# Minibinder recognition of a TusA family sulfurtransferase

The target is a sulfurtransferase TusA family protein from Gilvimarinus.

Target sequence: MTKIDPSSSLPSATLVDARQLRCPMPLLRAKQAMRPLAVGDQIEVRATDAGSVRDFHAYVQLAGHQMIEFIDMGDEYVYLIEKGGAV

Starting minibinder: SIHRRQFERLMRMARERGHHDVPISFEELPPEAMAVVRAAVAGESLDDLVDLFVVQVRKYLRARQ

A model of the two together, with the target as the first chain:
């Protein structure tokens, strides 16, 4: 019926689990995940430390990335971040 | 010490990247910034760490004022 590859080649955000880590460890994990990515690729970071909110907003601005989405889910924070141009 | 050397390297790299708003001494480092220095000692790339270091120092300096 289907001949189409089931999305193994589709672009998707790299998942970064930073829950239960205190600052600055969520940021370190995000930066490490960003290193092999191309400009325009995305990461999805999940964190629970409230300090991560300020850290990630400051980080994306400093590094030239884009905060595509920030969600406070009550029990965790989710950051969708797109890798910016060379800096 | 090796921690102080990596701190000095991070500070030099921050200045080379134009971040002149991070005047801090090794003895003043908050725990979050020291954690970045420890990552540098553990062999993480300084290029990966310098922006994180600047974020933690700026956060500390703003809170101190």
């Amino acid at each position: 019926m289907t001949k189409i590859d089931p999305s193994s080649s589709l672009p998707s955000a790299t998942l970064v689990d930073a829950r239960q880590l205190r600052c600055p460890m969520p940021l370190l994990r995000a930066k490490q995940a960003m290193r092999p990515l191309a400009v325009g690729d995305q990461i999805e970071v999940r964190a629970t430390d409230a300090g991560s909110v300020r850290d990630f907003h400051a980080y994306v601005q400093l590094a030239g990335h884009q905060m595509i989405e920030f969600i406070d889910m009550g029990d965790e924070y989710v950051y969708l971040i797109e890798k910016g141009g060379a800096v | 010490s090796i921690h102080r050397r990596q701190f000095e390297r991070l500070m030099r790299m921050a200045r080379e990247r134009g971040h002149h708003d991070v005047p801090i001494s090794f003895e003043e480092l908050p725990p979050e910034a020291m954690a970045v220095v420890r990552a540098a000692v553990a062999g993480e790339s300084l290029d990966d760490l310098v922006d994180l270091f600047v974020v933690q120092v700026r956060k500390y300096l703003r809170a101190r004022q």

All structures and effects here are computed rather than measured, and each outcome comes from comparing predicted interfaces.

## Around target C23, P24 and L27

The first design makes the binder edit E32Q in helix 2, where the glutamate rests against target C23 and P24. Introducing E32Q is predicted to leave binding about intact, so the starting design remains the running best. The glutamine keeps the C23 contact but not the one with P24, and a negative charge appears unnecessary here.

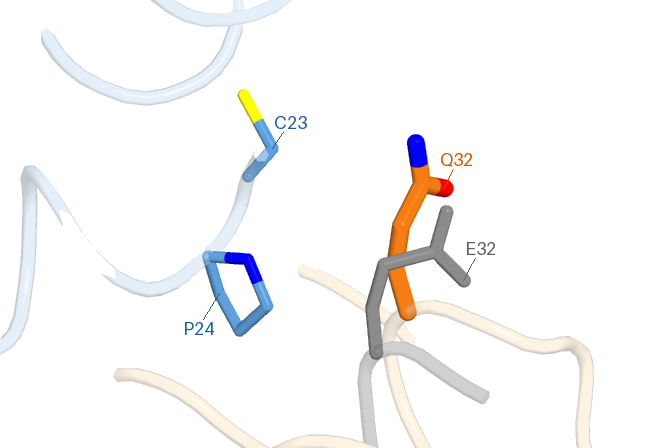
Binder edit E32Q beside target C23 and P24, with the old side chain gray, the new one orange and target residues blue. These views use one predicted model apiece and draw its polar contacts as dashes; a bond that most other predictions lack is treated as absent in the text.

Next comes A35E+L52Q+V55G. Binder A35 touches target P24, while in helix 3, L52 lies against target L27, L28, K31 and Y59, and V55 against target L27, D55 and A58. The modelled variant engages the target less strongly than the running best does. It has no reliable placement, perhaps because so much nonpolar surface is removed or made polar at once.

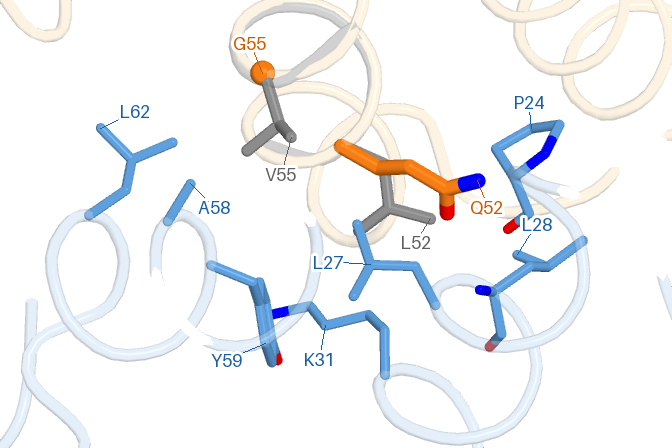
V55G and L52Q, overlaid on the earlier pose, near target L27, L28, A58 and Y59.

E32A+E44R+L52M alters the binder's contacts with target C23 and P24 and with the L27 patch, and replaces loop residue E44, which hydrogen-bonds to target Q32. For this variant, predicted affinity falls relative to the running best. Its position is uncertain. Arginine may sit poorly near the positive target K31 and R35, but the edits cannot be separated.

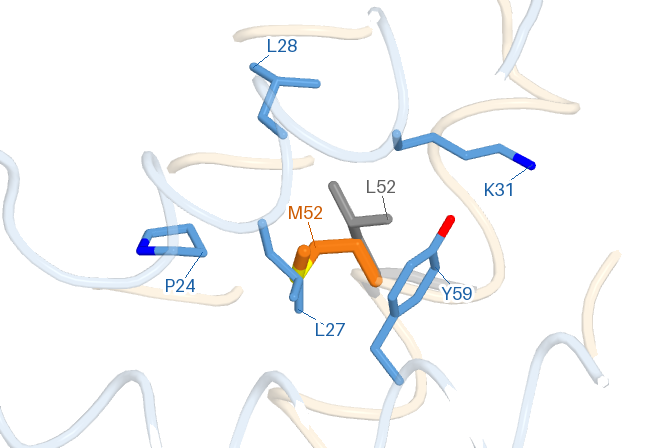
L52M, overlaid on the earlier pose, near target L27, L28, K31 and Y59.

## Near target L28 and R54

In A39L+R62E, binder A39 of helix 2 only grazes target L28, and binder R62 of helix 3 only grazes target R54. The computed call is that binding is sharply up, and this design becomes the running best. L39 reaches target P24 and M25, E62 forms a salt bridge with target R54, and binder Q56 shifts from target P24 to C23. Both the added nonpolar contact and the swap of like charges for opposite ones could contribute.

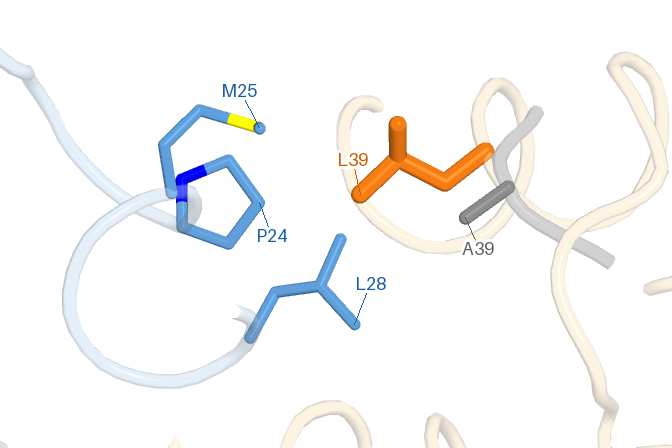
A39L with target P24, M25 and L28.

L49I changes a helix 3 leucine that makes only glancing contact with target L28. The variant is expected to lose affinity, and the leucine stays. Isoleucine touches L28 just as lightly, while binder L39 moves from target M25 to L28. These contacts do little to explain the loss, though a side chain branched near the backbone may fit the helix less well.

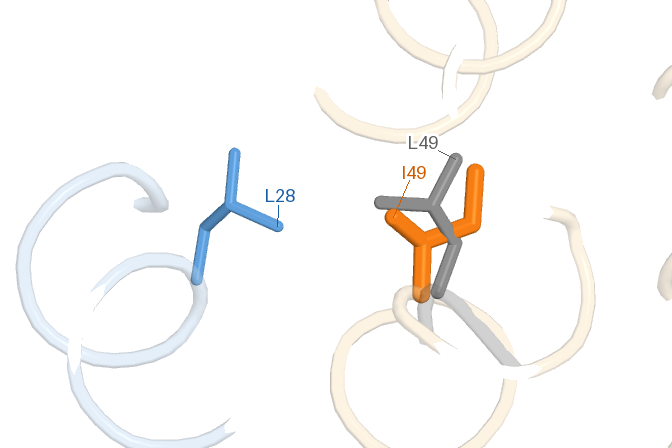
L49I next to target L28.

## The polar side chains of helix 3 and its loop

The following design is E32I+D48S+D51E. Binder E32 touches target C23, D48 lies against target K31 and forms a salt bridge with R35, and D51 meets target Y59 and L62. Introducing these edits is predicted to lower binding greatly. No dependable arrangement emerges. Serine cannot supply the charge that pairs with R35, which is one plausible cause.

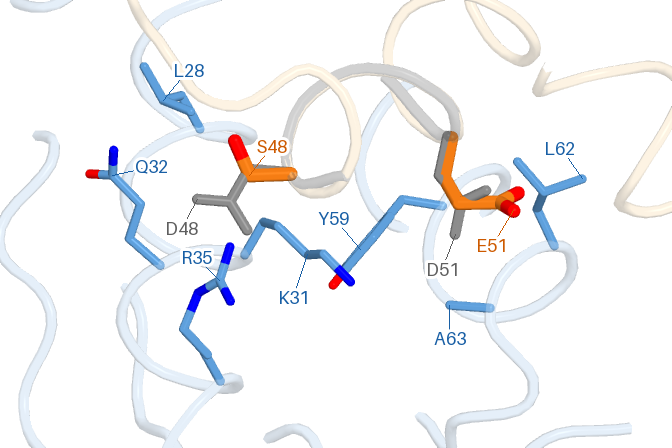
D48S and D51E, overlaid on the earlier pose, near target K31, R35, Y59 and L62.

D48W+K59Y puts aromatic rings in place of binder D48, the partner of target R35, and binder K59, which touches target R54 and pairs with target D55. The modelled variant engages the target far less strongly than the running best does. Its docking is unresolved. Neither ring can form a salt bridge, so the likely cost is charge pairing at both ends of the helix.

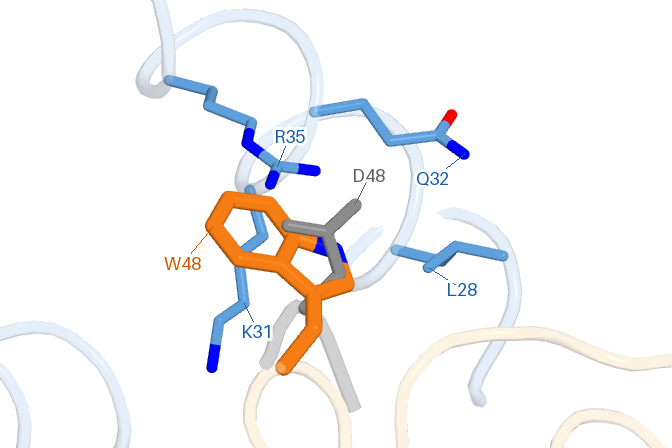
D48W with target L28, K31, Q32 and R35.

S45D+Q56R changes a binder loop serine that brushes target R35, along with the glutamine that touches target C23 and hydrogen-bonds to target D55. Predicted affinity falls steeply relative to the running best, and the complex is poorly defined. Each new charge looks complementary to a target neighbour, but arginine may be too long for the space that glutamine fills.

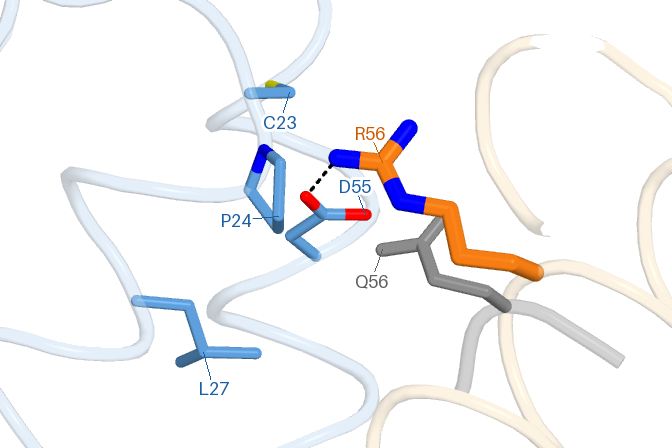
Q56R with target C23, P24, L27 and D55.

E44S shortens the binder loop residue that now lies against target L28 as well as hydrogen-bonding to target Q32. The computed call is that binding is down. Serine loses the hydrogen bond and hardly reaches L28, suggesting that this position needs enough length to cover the target surface.

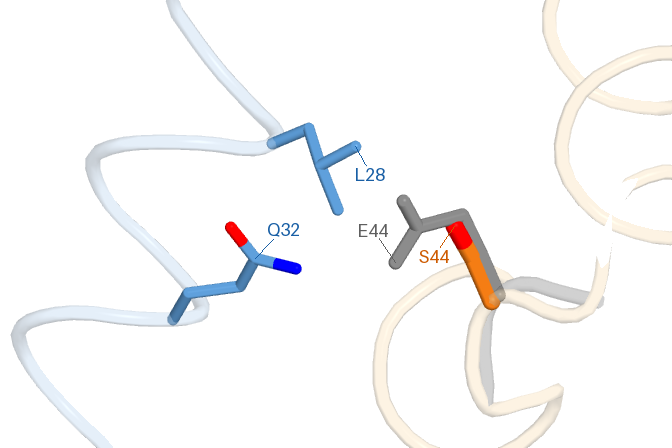
E44S with target L28 and Q32.

E32D+Q56R changes binder residues that both touch target C23, with Q56 also bonded to target D55. The variant is expected to lose much of its affinity, and it cannot be placed with confidence. Q56R now features in two large losses, which casts suspicion on it, although it has a companion edit each time.

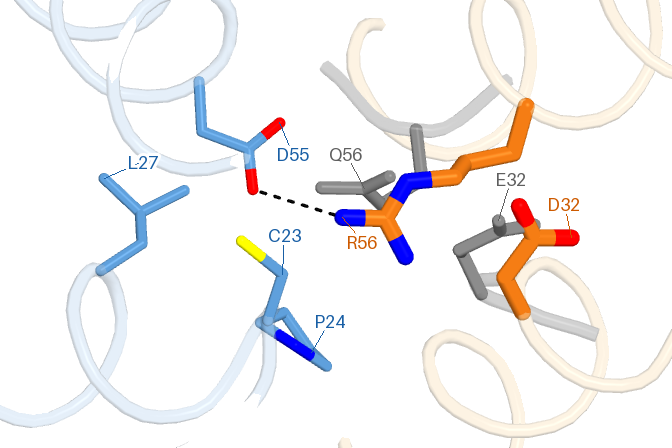
Q56R and E32D with target C23, P24 and D55.

## Beside target M25 and Y59

In L39W+D51G, the binder's leucine starts against target P24 and M25, and its aspartate against target Y59 and L62. Introducing the pair is predicted to lower binding substantially. The model finds no trustworthy fit. Tryptophan may crowd P24 and M25, while glycine removes a contacting side chain and may loosen helix 3.

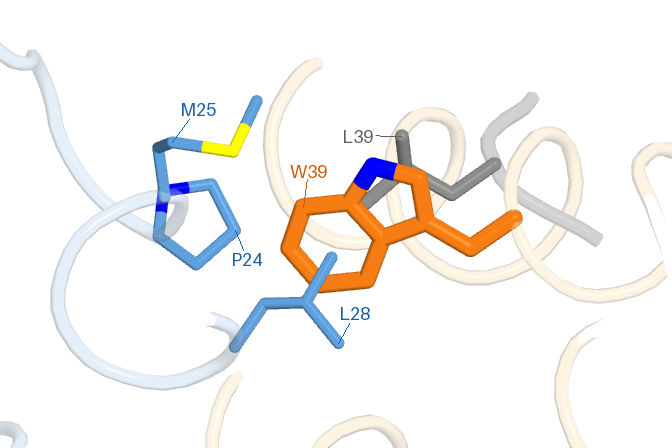
L39W with target P24, M25 and L28.

D48Q+L52W neutralizes the binder's partner for target R35 and enlarges the leucine lying against target L27, L28 and K31. The modelled variant engages the target much less strongly than the running best does, with no settled position. A lost salt bridge, an oversized ring in the middle of the interface, or both could account for this.

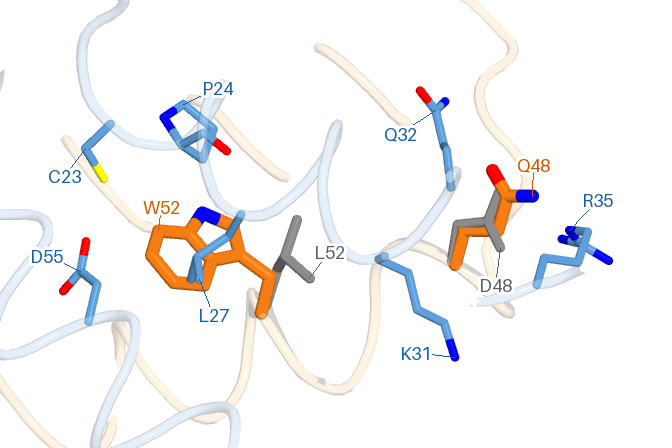
L52W and D48Q, overlaid on the earlier pose, near target L27, K31 and R35.

## The binder's outer surface and helix 2

E8R+P23E changes binder E8 in helix 1 and binder P23 in a loop, neither in lasting contact with the target. Predicted affinity rises relative to the running best, and both edits are carried forward. The new residues also make no persistent contact, so the interface does not explain the gain. An effect on the binder's own fold is possible.

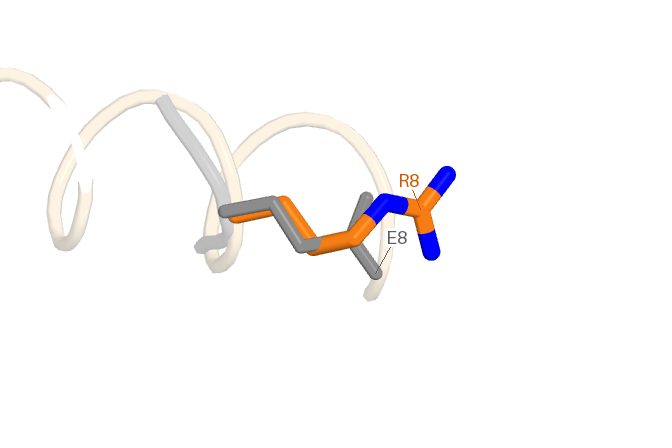
E8R, with no target residue near enough to be drawn.

L39T puts a smaller, partly polar residue where the binder's leucine meets target P24 and M25. The computed call is that binding is up, making this the running best. Threonine keeps P24 and gives up M25, while binder L49 settles against target L28 and binder A35 leaves P24. A compact side chain may let the helices seat better, and leucine's full reach seems unnecessary.

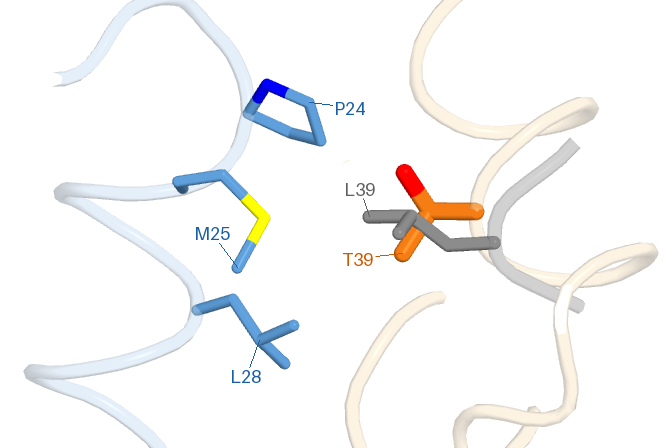
L39T with target P24, M25 and L28.

## The nonpolar patch at target L27 and L28

L52R replaces the binder leucine now touching target L27, L28 and Y59. The variant is expected to lose a great deal of affinity, and no convincing complex results. Arginine probably suits this spot poorly because it brings a long, charged side chain into nonpolar surroundings near the positive target K31.

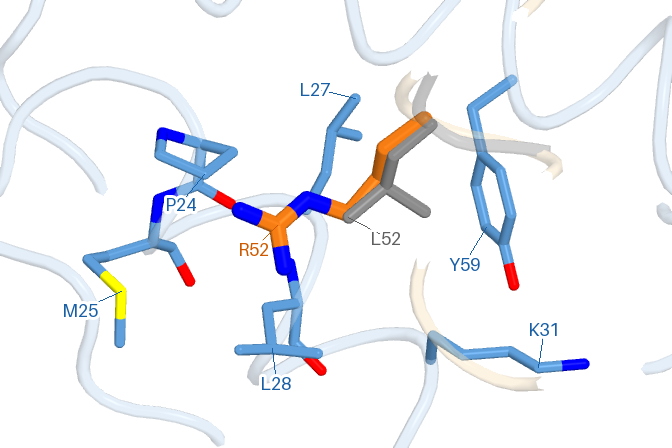
L52R, overlaid on the earlier pose, near target L27, L28, K31 and Y59.

E44Y+L52G+V54I changes that leucine again, together with binder E44, which meets target L28 and Q32, and binder V54, which touches target L62. Introducing these edits is predicted to raise binding, and all three enter the running best. Y44 gives up the Q32 hydrogen bond and lies against target M25 and L28, G52 only skims target L27, and I54 keeps target L62. Binder D47 gains a backbone hydrogen bond to target K31, D48 meets target Q32, and L49 reaches target P24. Glycine may let helix 3 approach more closely while tyrosine supplies nonpolar contact, but no edit earns the credit alone.

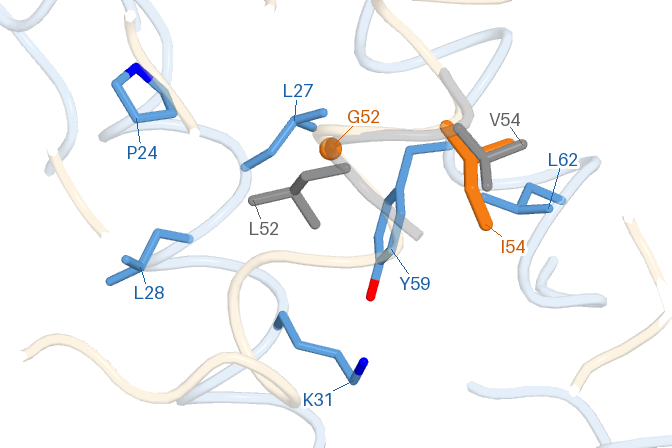
L52G and V54I with target L27, L28, Y59 and L62.

In L49A+Q56D, binder L49 starts against target P24 and L28, and binder Q56 touches target C23 and hydrogen-bonds to target D55. The modelled variant engages the target far less strongly than the running best does. Its placement is doubtful. Alanine probably leaves a gap, and aspartate would face the like charge of target D55.

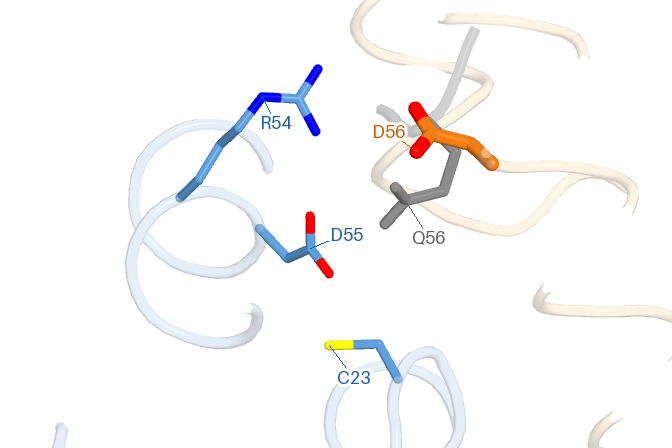
Q56D with target C23, R54 and D55.

E32L+L49M+R58E changes the binder's E32 contact with target C23, its L49 contact with target P24 and L28, and an arginine that only brushes target L62. Predicted affinity falls sharply relative to the running best. Without a credible structure the cause stays open, though this is another loss in which L49 is replaced.

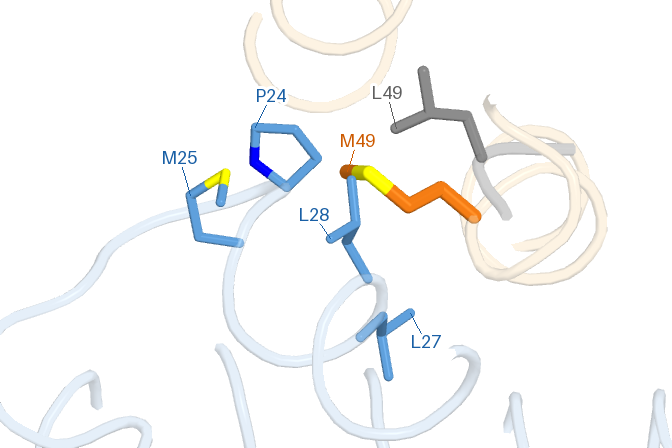
L49M, overlaid on the earlier pose, near target P24, M25, L27 and L28.

## The assembled interface

The best design overall carries E8R+P23E+A39T+E44Y+L52G+V54I+R62E. Its modelled interface is confident, and it is predicted to bind far better than the start.

Final sequence: SIHRRQFRRLMRMARERGHHDVEISFEELPPEAMAVVRTAVAGYSLDDLVDGFIVQVRKYLEARQ

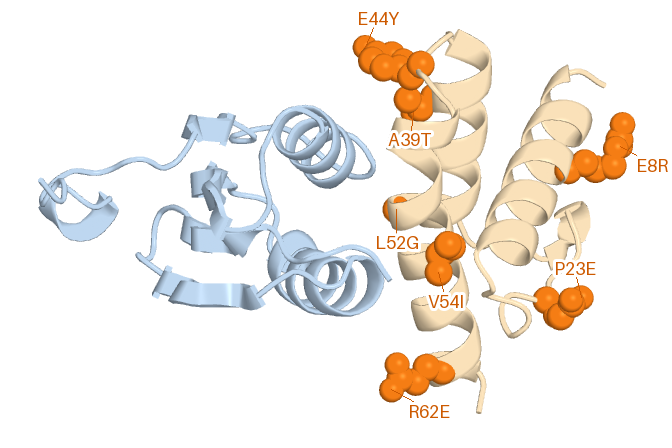
The final complex, with the target pale blue, the binder pale orange and side chains that differ from the start as orange spheres.

## What the target wants from a binder

The predictions favor nonpolar cover for target P24, M25 and L28, supplied by binder V36, a compact T39, Y44 and L49. Leucine is preferred to isoleucine at 49. Binder I54 covers target L62, and V55 meets target L27, A58 and Y59. At binder position 52, glycine does well alongside Y44 and I54, despite the many contacts of the original leucine.

Around this core, the predictions favor complementary polar groups. Binder D47 and D48 pair with target R35, and D51 with target K31. Binder Q56 hydrogen-bonds to target D55, and K59 forms a salt bridge with it. Glutamate or glutamine serves at binder 32, beside target C23. Binder E62 arrives with a large predicted gain, but its bridge to target R54 is not among the final contacts, and binder R17 remains close to the like charge of target K31.

The clearest things to avoid are arginine at binder 52, serine at 44 and isoleucine at 49, each predicted to weaken binding on its own. Removing the charge at binder 48 or 59, adding one at 56, and placing tryptophan at 39 or 52 also look unfavorable, though that evidence comes only from combined edits.